Side-chain replacements in a minibinder against a gamma-glutamylcyclotransferase family protein

This site asks a binder to cover exposed aromatic rings while also satisfying the charged side chains and backbone polar groups among them, many on loops. The target is a gamma-glutamylcyclotransferase family protein from Gammaproteobacteria, and the binder is a helical, 78-residue minibinder. All structures and binding effects here are computed, and none is measured.

Target sequence: MCNKNRGVRSMTNPTMHQVFVYGTLKRGCYNHSWLQSAKGYPAIAKQIDLYAGPHYPFAIRGQGQAKGEVYEVNEAILKKLDDLEGHPHYYHRELTSVIVDSKAIEAWIYLNDKAYSYPRIANGDWQPS

Starting binder: QTAKEKFERVLENMKRELYRLLREGKLTPFSAGAVLKAAKKALEEELGDAYVDYVAELFEWAHTFMGIDLEAIHKAQQ

In silico complex, binder last:
């Protein structure tokens, strides 16, 4: 039984995505401008391990946490991020749970198994060199 | 041409286009994205089944160019 009392119950809402970034897309990092004017919030991705590539980090699923930021983006920006990250062949994105202001939300994260070739970032907080 | 030679040509074309946009002051996420998309497509067309063996290296270079090489070159000139 459909609930029609509130008029539009998100059946035709615009497609917006939450994207968790942990590397060069972060505020103050070189690729941040790919997020254009999107608003960002500090976030923690649970069960994500970060690894220190020579110039940028890699993430995989694991038992740690990743510190980063969440941005709300439209489909056009998400497609451009996919082009930057080489999705799905270089990084591939998956939905994962992230904490923003103590509240769990779903967000895309870009993962790459190349992480296994590099040292782990124990505190989960990648910073550019 | 070998697969490696074809890859190197695609990579060099992509580099040339990105540096041209940079020097002309036209490098944006949109224009960079278009160049990356065209390079990926050219790689798929040129290499067929071997495409997957080289796609990571193409994007590894693109990531390095977008983040560190430009900043390092700029800083070294100060």
């Amino acid at each position: 039984m459909c609930n029609k009392n509130r008029g539009v119950r998100s059946m035709t809402n615009p497609t917006m995505h939450q994207v968790f970034v942990y590397g060069t897309l972060k505020r103050g990092c070189y690729n941040h401008s790919w997020l254009q004017s999107a608003k960002g919030y500090p976030a923690i991705a649970k069960q994500i391990d970060l690894y220190a590539g020579p110039h940028y980090p890699f993430a995989i699923r694991g038992q740690g946490q990743a510190k980063g930021e969440v941005y709300e983006v439209n489909e056009a920006i998400l497609k451009k991020l996919d082009d930057l990250e080489g999705h799905p062949h270089y990084y591939h994105r998956e939905l994962t749970s992230v904490i923003v202001d103590s509240k769990a939300i779903e967000a895309w994260i870009y993962l790459n198994d190349k992480a296994y070739s590099y040292p782990r970032i124990a505190n989960g907080d990648w910073q550019p060199s | 041409q070998t697969a490696k030679e074809k890859f190197e040509r695609v990579l060099e074309n992509m580099k040339r286009e990105l540096y041209r946009l940079l020097r002309e002051g036209k490098l944006t996420p949109f224009s960079a994205g278009a160049v990356l998309k065209a390079a990926k497509k050219a790689l798929e067309e040129e290499l067929g089944d071997a495409y997957v063996d080289y796609v990571a290296e193409l994007f590894e270079w693109a990531h390095t160019f977008m983040g560190i090489d430009l900043e390092a070159i700029h800083k070294a000139q100060q």

The starting binder works mainly through helix 3, which lies against target residues including Tyr30, Tyr56, Leu84, His89 and Tyr90, while helix 2 meets target Trp34. Each trial is made from, and compared with, the best design so far, called the template.

Trial 1 changes glutamate 60 to glutamine and isoleucine 68 to alanine, both in helix 3. The glutamate rests on target Tyr90 and forms a salt bridge with Lys114, and the isoleucine contacts target His55. The calculation strongly favors the pair, and this design becomes the template. The glutamine keeps Tyr90 and hydrogen-bonds to Lys114, while the alanine hardly reaches His55. Binder Lys37 gains a salt bridge with target Asp83, and binder Val52 and Phe59 gain contact with target His89 and Glu85, respectively. Less bulk may let the helix settle better, though neither replacement is tested alone.

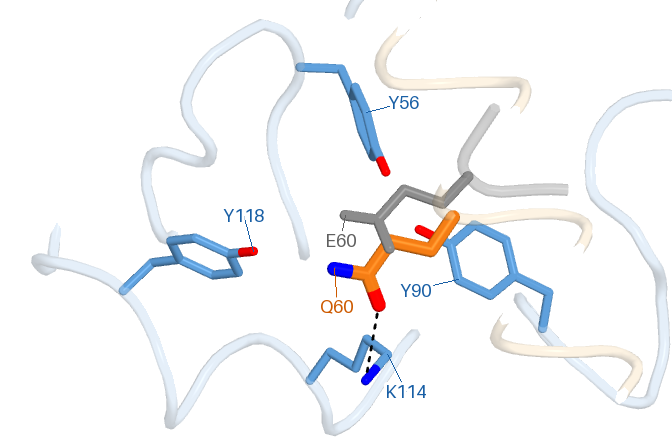
Glutamate 60 to glutamine near target Tyr90 and Lys114, with the old side chain gray, the new one orange and target residues blue. In every panel, a dashed line is a polar contact in that particular model; the description keeps to bonds found in a majority of the models.

Trial 2 changes leucine 36 to phenylalanine in helix 2 and glutamate 71 to aspartate in helix 3. The leucine grazes target Leu84, and the glutamate lies against target Tyr30. The predicted effect is strongly negative. No reliable bound arrangement emerges, so contacts cannot show whether the larger ring or the shorter acid is responsible.

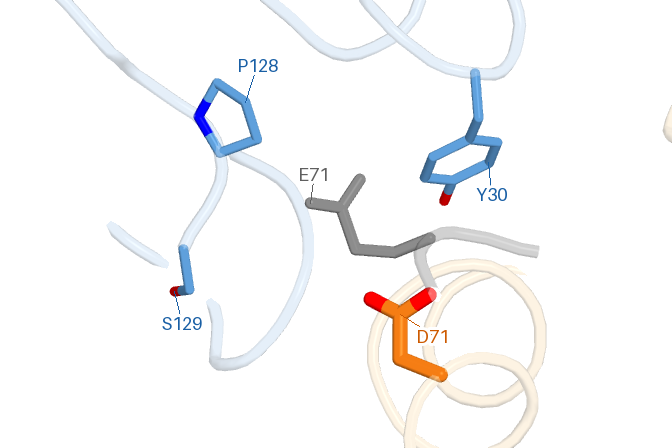
Glutamate 71 to aspartate, overlaid on the template's pose near target Tyr30, Pro128 and Ser129.

Trial 3 takes proline 29 to methionine in helix 2 and alanine 56 to leucine in helix 3. The proline lightly touches target Tyr30, Asn31, Ser33 and Trp34, and the alanine skims target His89 and Tyr90. This variant is heavily disfavored by the calculation. The methionine reaches target Trp34, Ile77, Lys80, Leu81 and Leu84, and the leucine presses on His89 and Tyr90. However, the binder shifts, its Phe30 leaves target Ser33 and Trp34, and its Lys37 loses the salt bridge. The added nonpolar contact seems to come at the cost of a better placement.

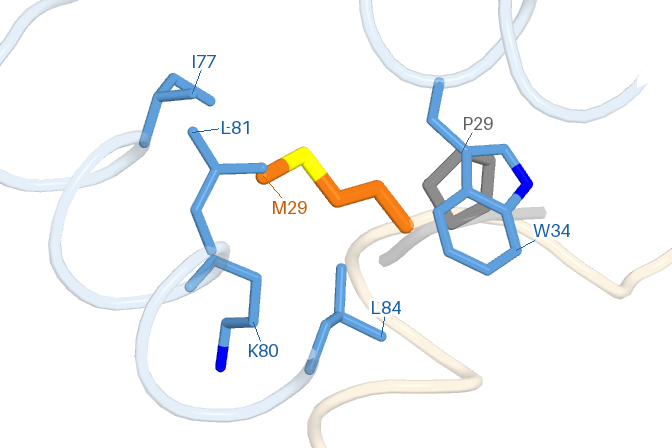
Proline 29 to methionine near target Trp34, Ile77 and Leu81, with the old binder overlaid on the new pose.

In trial 4, the replacements are phenylalanine 30 to leucine in helix 2 and glycine 67 to leucine in helix 3. The phenylalanine covers target Ser33 and Trp34, and the glycine backbone hydrogen-bonds to target Tyr30. A large negative effect is predicted, with no dependable model of the complex. A side chain at position 67 may obstruct the helix's close approach, although losing the ring could also matter.

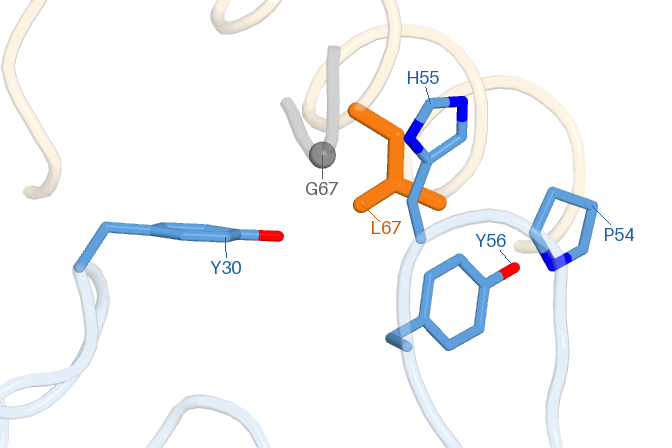
Glycine 67 to leucine, overlaid on the template's pose near target Tyr30, His55 and Tyr56.

Trial 5 changes alanine 56 to glycine and methionine 66 to phenylalanine in helix 3. Both old residues make only light contact, the alanine with target His89 and Tyr90, the methionine with target Tyr30 and Leu84. The calculation strongly disfavors the result. The glycine just grazes Tyr90, and the new ring sits against target Trp34 and Leu84. Binder Phe30 moves to target Gln36 and Lys80, suggesting that the two rings compete for Trp34. Glycine may also weaken the helix.

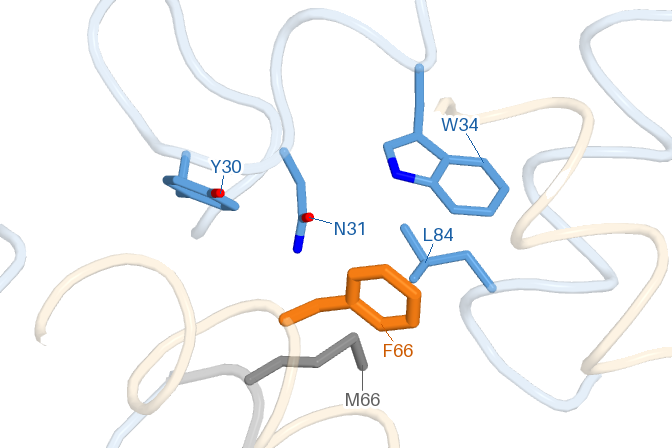
Methionine 66 to phenylalanine near target Tyr30, Trp34 and Leu84.

Trial 6 pairs alanine 56 to aspartate, at the edge of target His89 and Tyr90, with leucine 70 to methionine, where helix 3 rests on target Tyr30. The predicted effect is large and negative, and the binder cannot be placed with confidence. Aspartate's low helix propensity or the loss of leucine's branched shape could contribute.

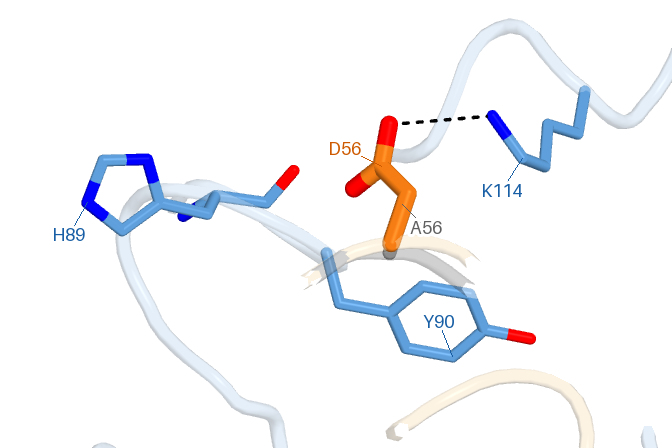
Alanine 56 to aspartate near target His89, Tyr90 and Lys114.

Trial 7 changes alanine 68 to asparagine and leucine 70 to threonine. The alanine brushes target His55, and the leucine lies on target Tyr30. The pair is strongly disfavored and gives no trustworthy complex. Both new residues are more polar and less suited to a helix, which may unsettle this stretch.

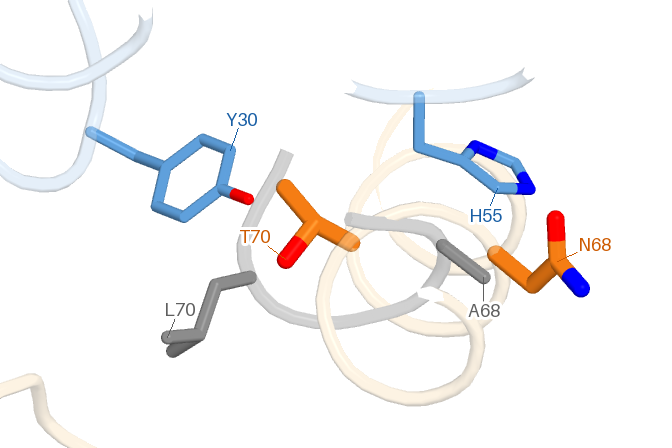
Leucine 70 to threonine and alanine 68 to asparagine, overlaid on the template's pose near target Tyr30 and His55.

Trial 8 takes proline 29 to glutamate and alanine 68 to lysine. The proline sits loosely by target Trp34 and its neighbors, and the alanine by target His55. The predicted effect is strongly negative. Neither new side chain finds a steady partner, and binder Lys37 loses its packing against target Asp83. Unpaired charges at the rim may cost hydration and return little.

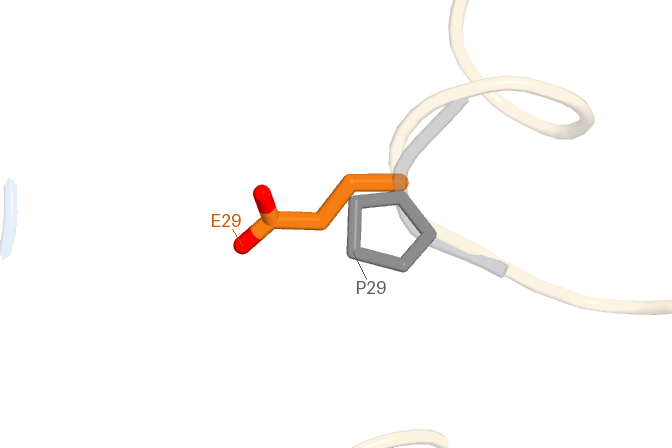
Proline 29 to glutamate, with the old binder overlaid on the new pose and no target residue near enough to draw.

Trial 9 changes phenylalanine 59 to tyrosine and glutamine 60 to aspartate in helix 3. The ring lies across target Glu85, Gly86 and Tyr90, while the glutamine touches Tyr90 and hydrogen-bonds to target Lys114. The calculation favors this design, making it the template. The tyrosine keeps the ring contacts and adds a hydrogen bond to the backbone of target Asp83. The aspartate hydrogen-bonds to Tyr90 and forms a salt bridge with Lys114. Adding polar bonds while preserving packing probably explains the joint gain.

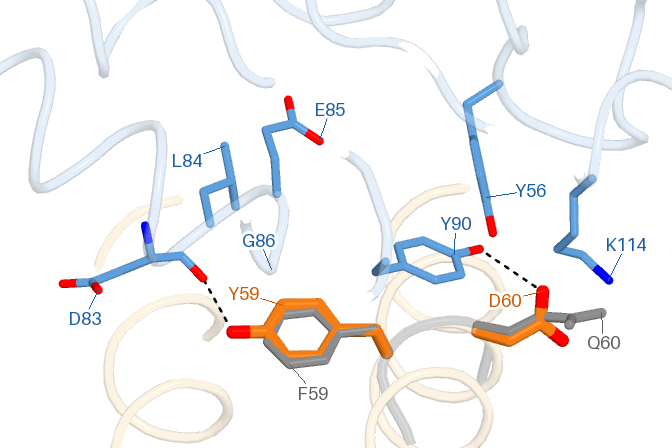
Phenylalanine 59 to tyrosine and glutamine 60 to aspartate near target Asp83, Tyr90 and Lys114.

Trial 10 changes phenylalanine 30 to methionine and leucine 70 to lysine. The phenylalanine contacts target Ser33 and Trp34, and the leucine target Tyr30. Here the predicted effect is negative. Both new residues keep those partners, but binder Gly67 loses its hydrogen bond to Tyr30, binder Glu71 its packing there, and binder His74 its hydrogen bond to the backbone of target Gly28. The flexible replacements may hold the binder less firmly against this loop.

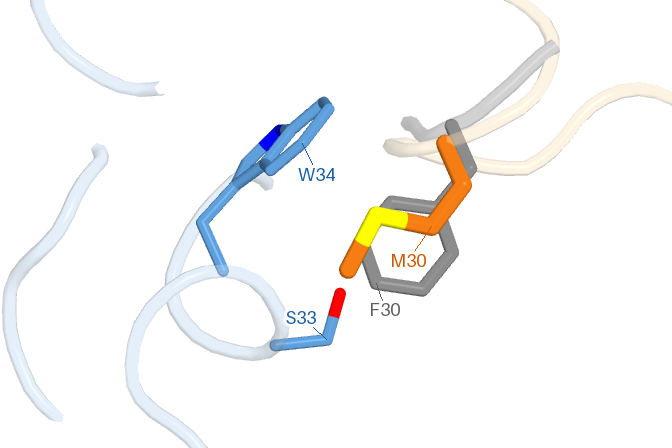
Phenylalanine 30 to methionine beside target Ser33 and Trp34.

Trial 11 combines leucine 36 to aspartate with lysine 75 to phenylalanine. The leucine just reaches target Leu84, and the lysine, late in helix 3, hydrogen-bonds to the backbone of target Ser129. The calculation strongly disfavors the combination and finds no convincing placement. Plausible costs are a charge in nonpolar surroundings and the loss of a hydrogen-bond donor.

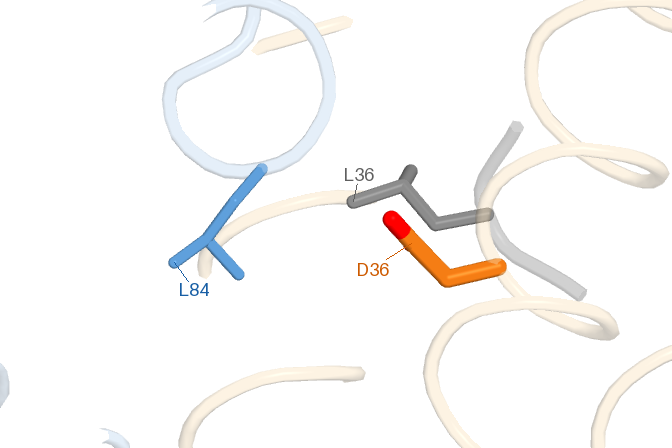
Leucine 36 to aspartate near target Leu84.

Trial 12 changes proline 29 to alanine and alanine 56 to proline. The old proline skims target Tyr30, Asn31, Ser33 and Trp34, and the old alanine target His89 and Tyr90. The predicted effect is positive, and both replacements enter the template. Their contacts stay equally light, while binder His74 gains packing against target Gly28. The contacts do little to explain the gain, which may reflect a subtle backbone adjustment.

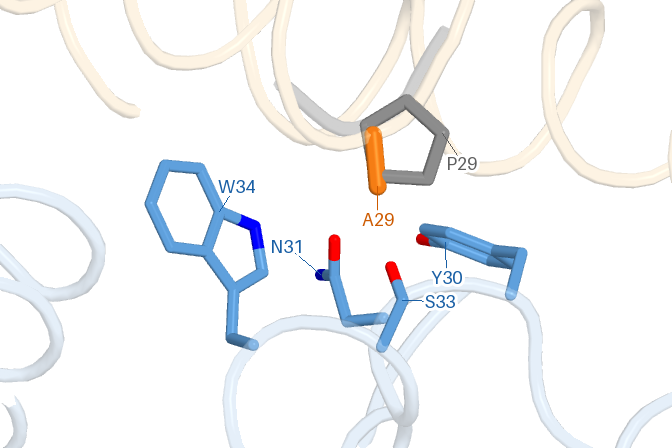
Proline 29 to alanine near target Tyr30, Asn31, Ser33 and Trp34.

Trial 13 takes phenylalanine 30 to leucine and tyrosine 59 to leucine. The first ring covers target Ser33 and Trp34, and the second spans target Glu85, Gly86 and Tyr90 while bonding to the Asp83 backbone. The variant is heavily disfavored, with no reliable bound structure. Leucine offers neither a flat face nor a hydroxyl, so it probably fits one or both sites poorly.

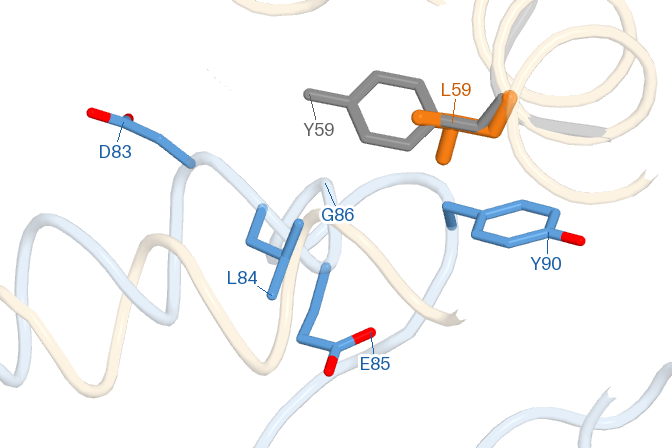
Tyrosine 59 to leucine, overlaid on the template's pose near target Asp83, Glu85, Gly86 and Tyr90.

Trial 14 changes alanine 29 to arginine and glycine 67 to histidine. The alanine lightly touches the target around Ser33, and the glycine backbone bonds to target Tyr30. The calculation gives a large negative effect. The arginine hydrogen-bonds to Ser33 and the Tyr30 backbone, and the histidine bonds to Tyr30 and touches target His55. Yet binder Met66 and His74 lose packing against target Tyr30 and Gly28, respectively, so the added bulk may prop the helix away from the loop.

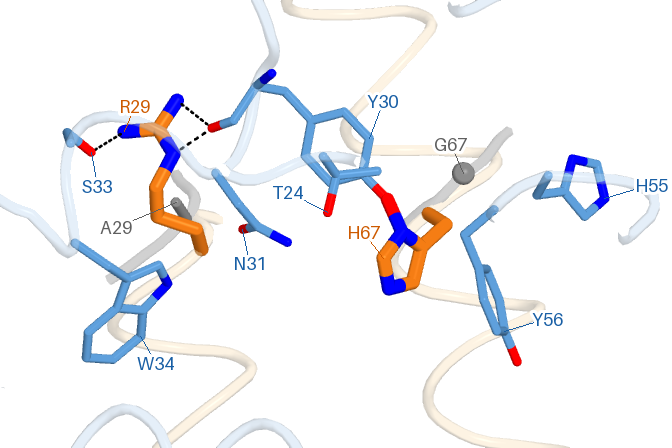
Alanine 29 to arginine and glycine 67 to histidine near target Tyr30, Ser33, Trp34 and His55.

Trial 15 changes phenylalanine 30 to tryptophan, over target Ser33 and Trp34, and glutamate 71 to aspartate, against target Tyr30. The predicted effect is about neutral, and the template stays. Both residues keep their partners, and the tryptophan also reaches target Gln36. Since aspartate is tolerated here, phenylalanine at binder position 36 is the likelier cause of the loss in trial 2.

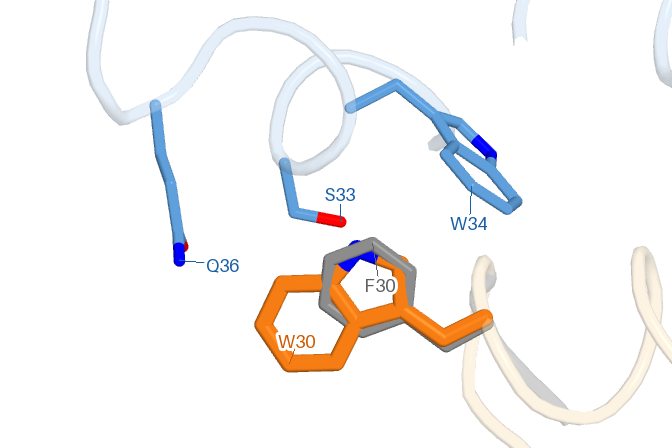
Phenylalanine 30 to tryptophan beside target Ser33, Trp34 and Gln36.

Trial 16 changes alanine 29 to proline and tyrosine 59 to phenylalanine. The alanine grazes target Trp34 and its neighbors, and the tyrosine lies on target Glu85, Gly86 and Tyr90 and bonds to the Asp83 backbone. The pair is strongly disfavored by the calculation. The proline now rests on Trp34, and the phenylalanine keeps the ring contacts without the hydrogen bond. Binder Phe30 and Tyr51 lose packing against target Ser33 and His89, respectively, and binder Gly67 loses its bond to target Tyr30. This fits a role for the hydroxyl in seating the binder, though the proline may share responsibility.

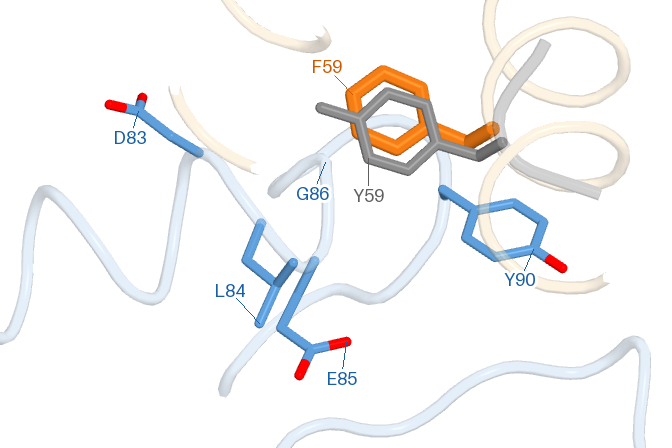
Tyrosine 59 to phenylalanine near target Asp83, Glu85, Gly86 and Tyr90.

The best design is that of trial 12, which the calculation strongly favors over the start and models with a confident interface. It differs from the starting binder at Ala29, Pro56, Tyr59, Asp60 and Ala68.

Final binder: QTAKEKFERVLENMKRELYRLLREGKLTAFSAGAVLKAAKKALEEELGDAYVDYVPELYDWAHTFMGADLEAIHKAQQ

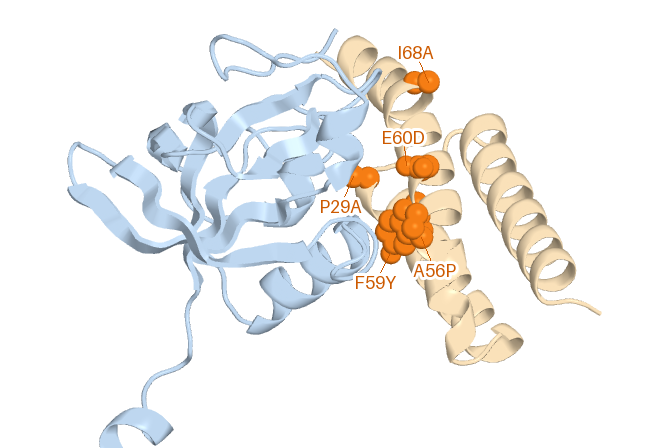
The final complex, with the target pale blue, the binder pale orange and side chains that differ from the start as orange spheres.

The predictions favor a binder whose helix 3 carries most of the interface. They prefer tyrosine at 59, reaching the backbone of target Asp83, together with aspartate at 60, engaging target Tyr90 and Lys114. Binder Tyr51, Val52 and Val55 surround target His89, and binder His63 meets target Tyr56, Tyr90 and the Leu84 backbone, though these positions are never varied. Around target Tyr30, the favored design keeps glycine at 67, leucine at 70 and an acid at 71, with its His74 and Lys75 reaching target Gly28 and Ser129. On helix 2, it has an aromatic ring at 30 against target Trp34 and lysine at 37 paired with target Asp83.

The predictions also favor compact, uncharged residues at binder positions 29, 56 and 68. They disfavor variants with bulk at 67, phenylalanine at 36 or 66, aspartate at 36, or leucine in place of the rings at 30 and 59, although all of this rests on paired replacements. Above all, they argue against new contacts that displace the existing ones.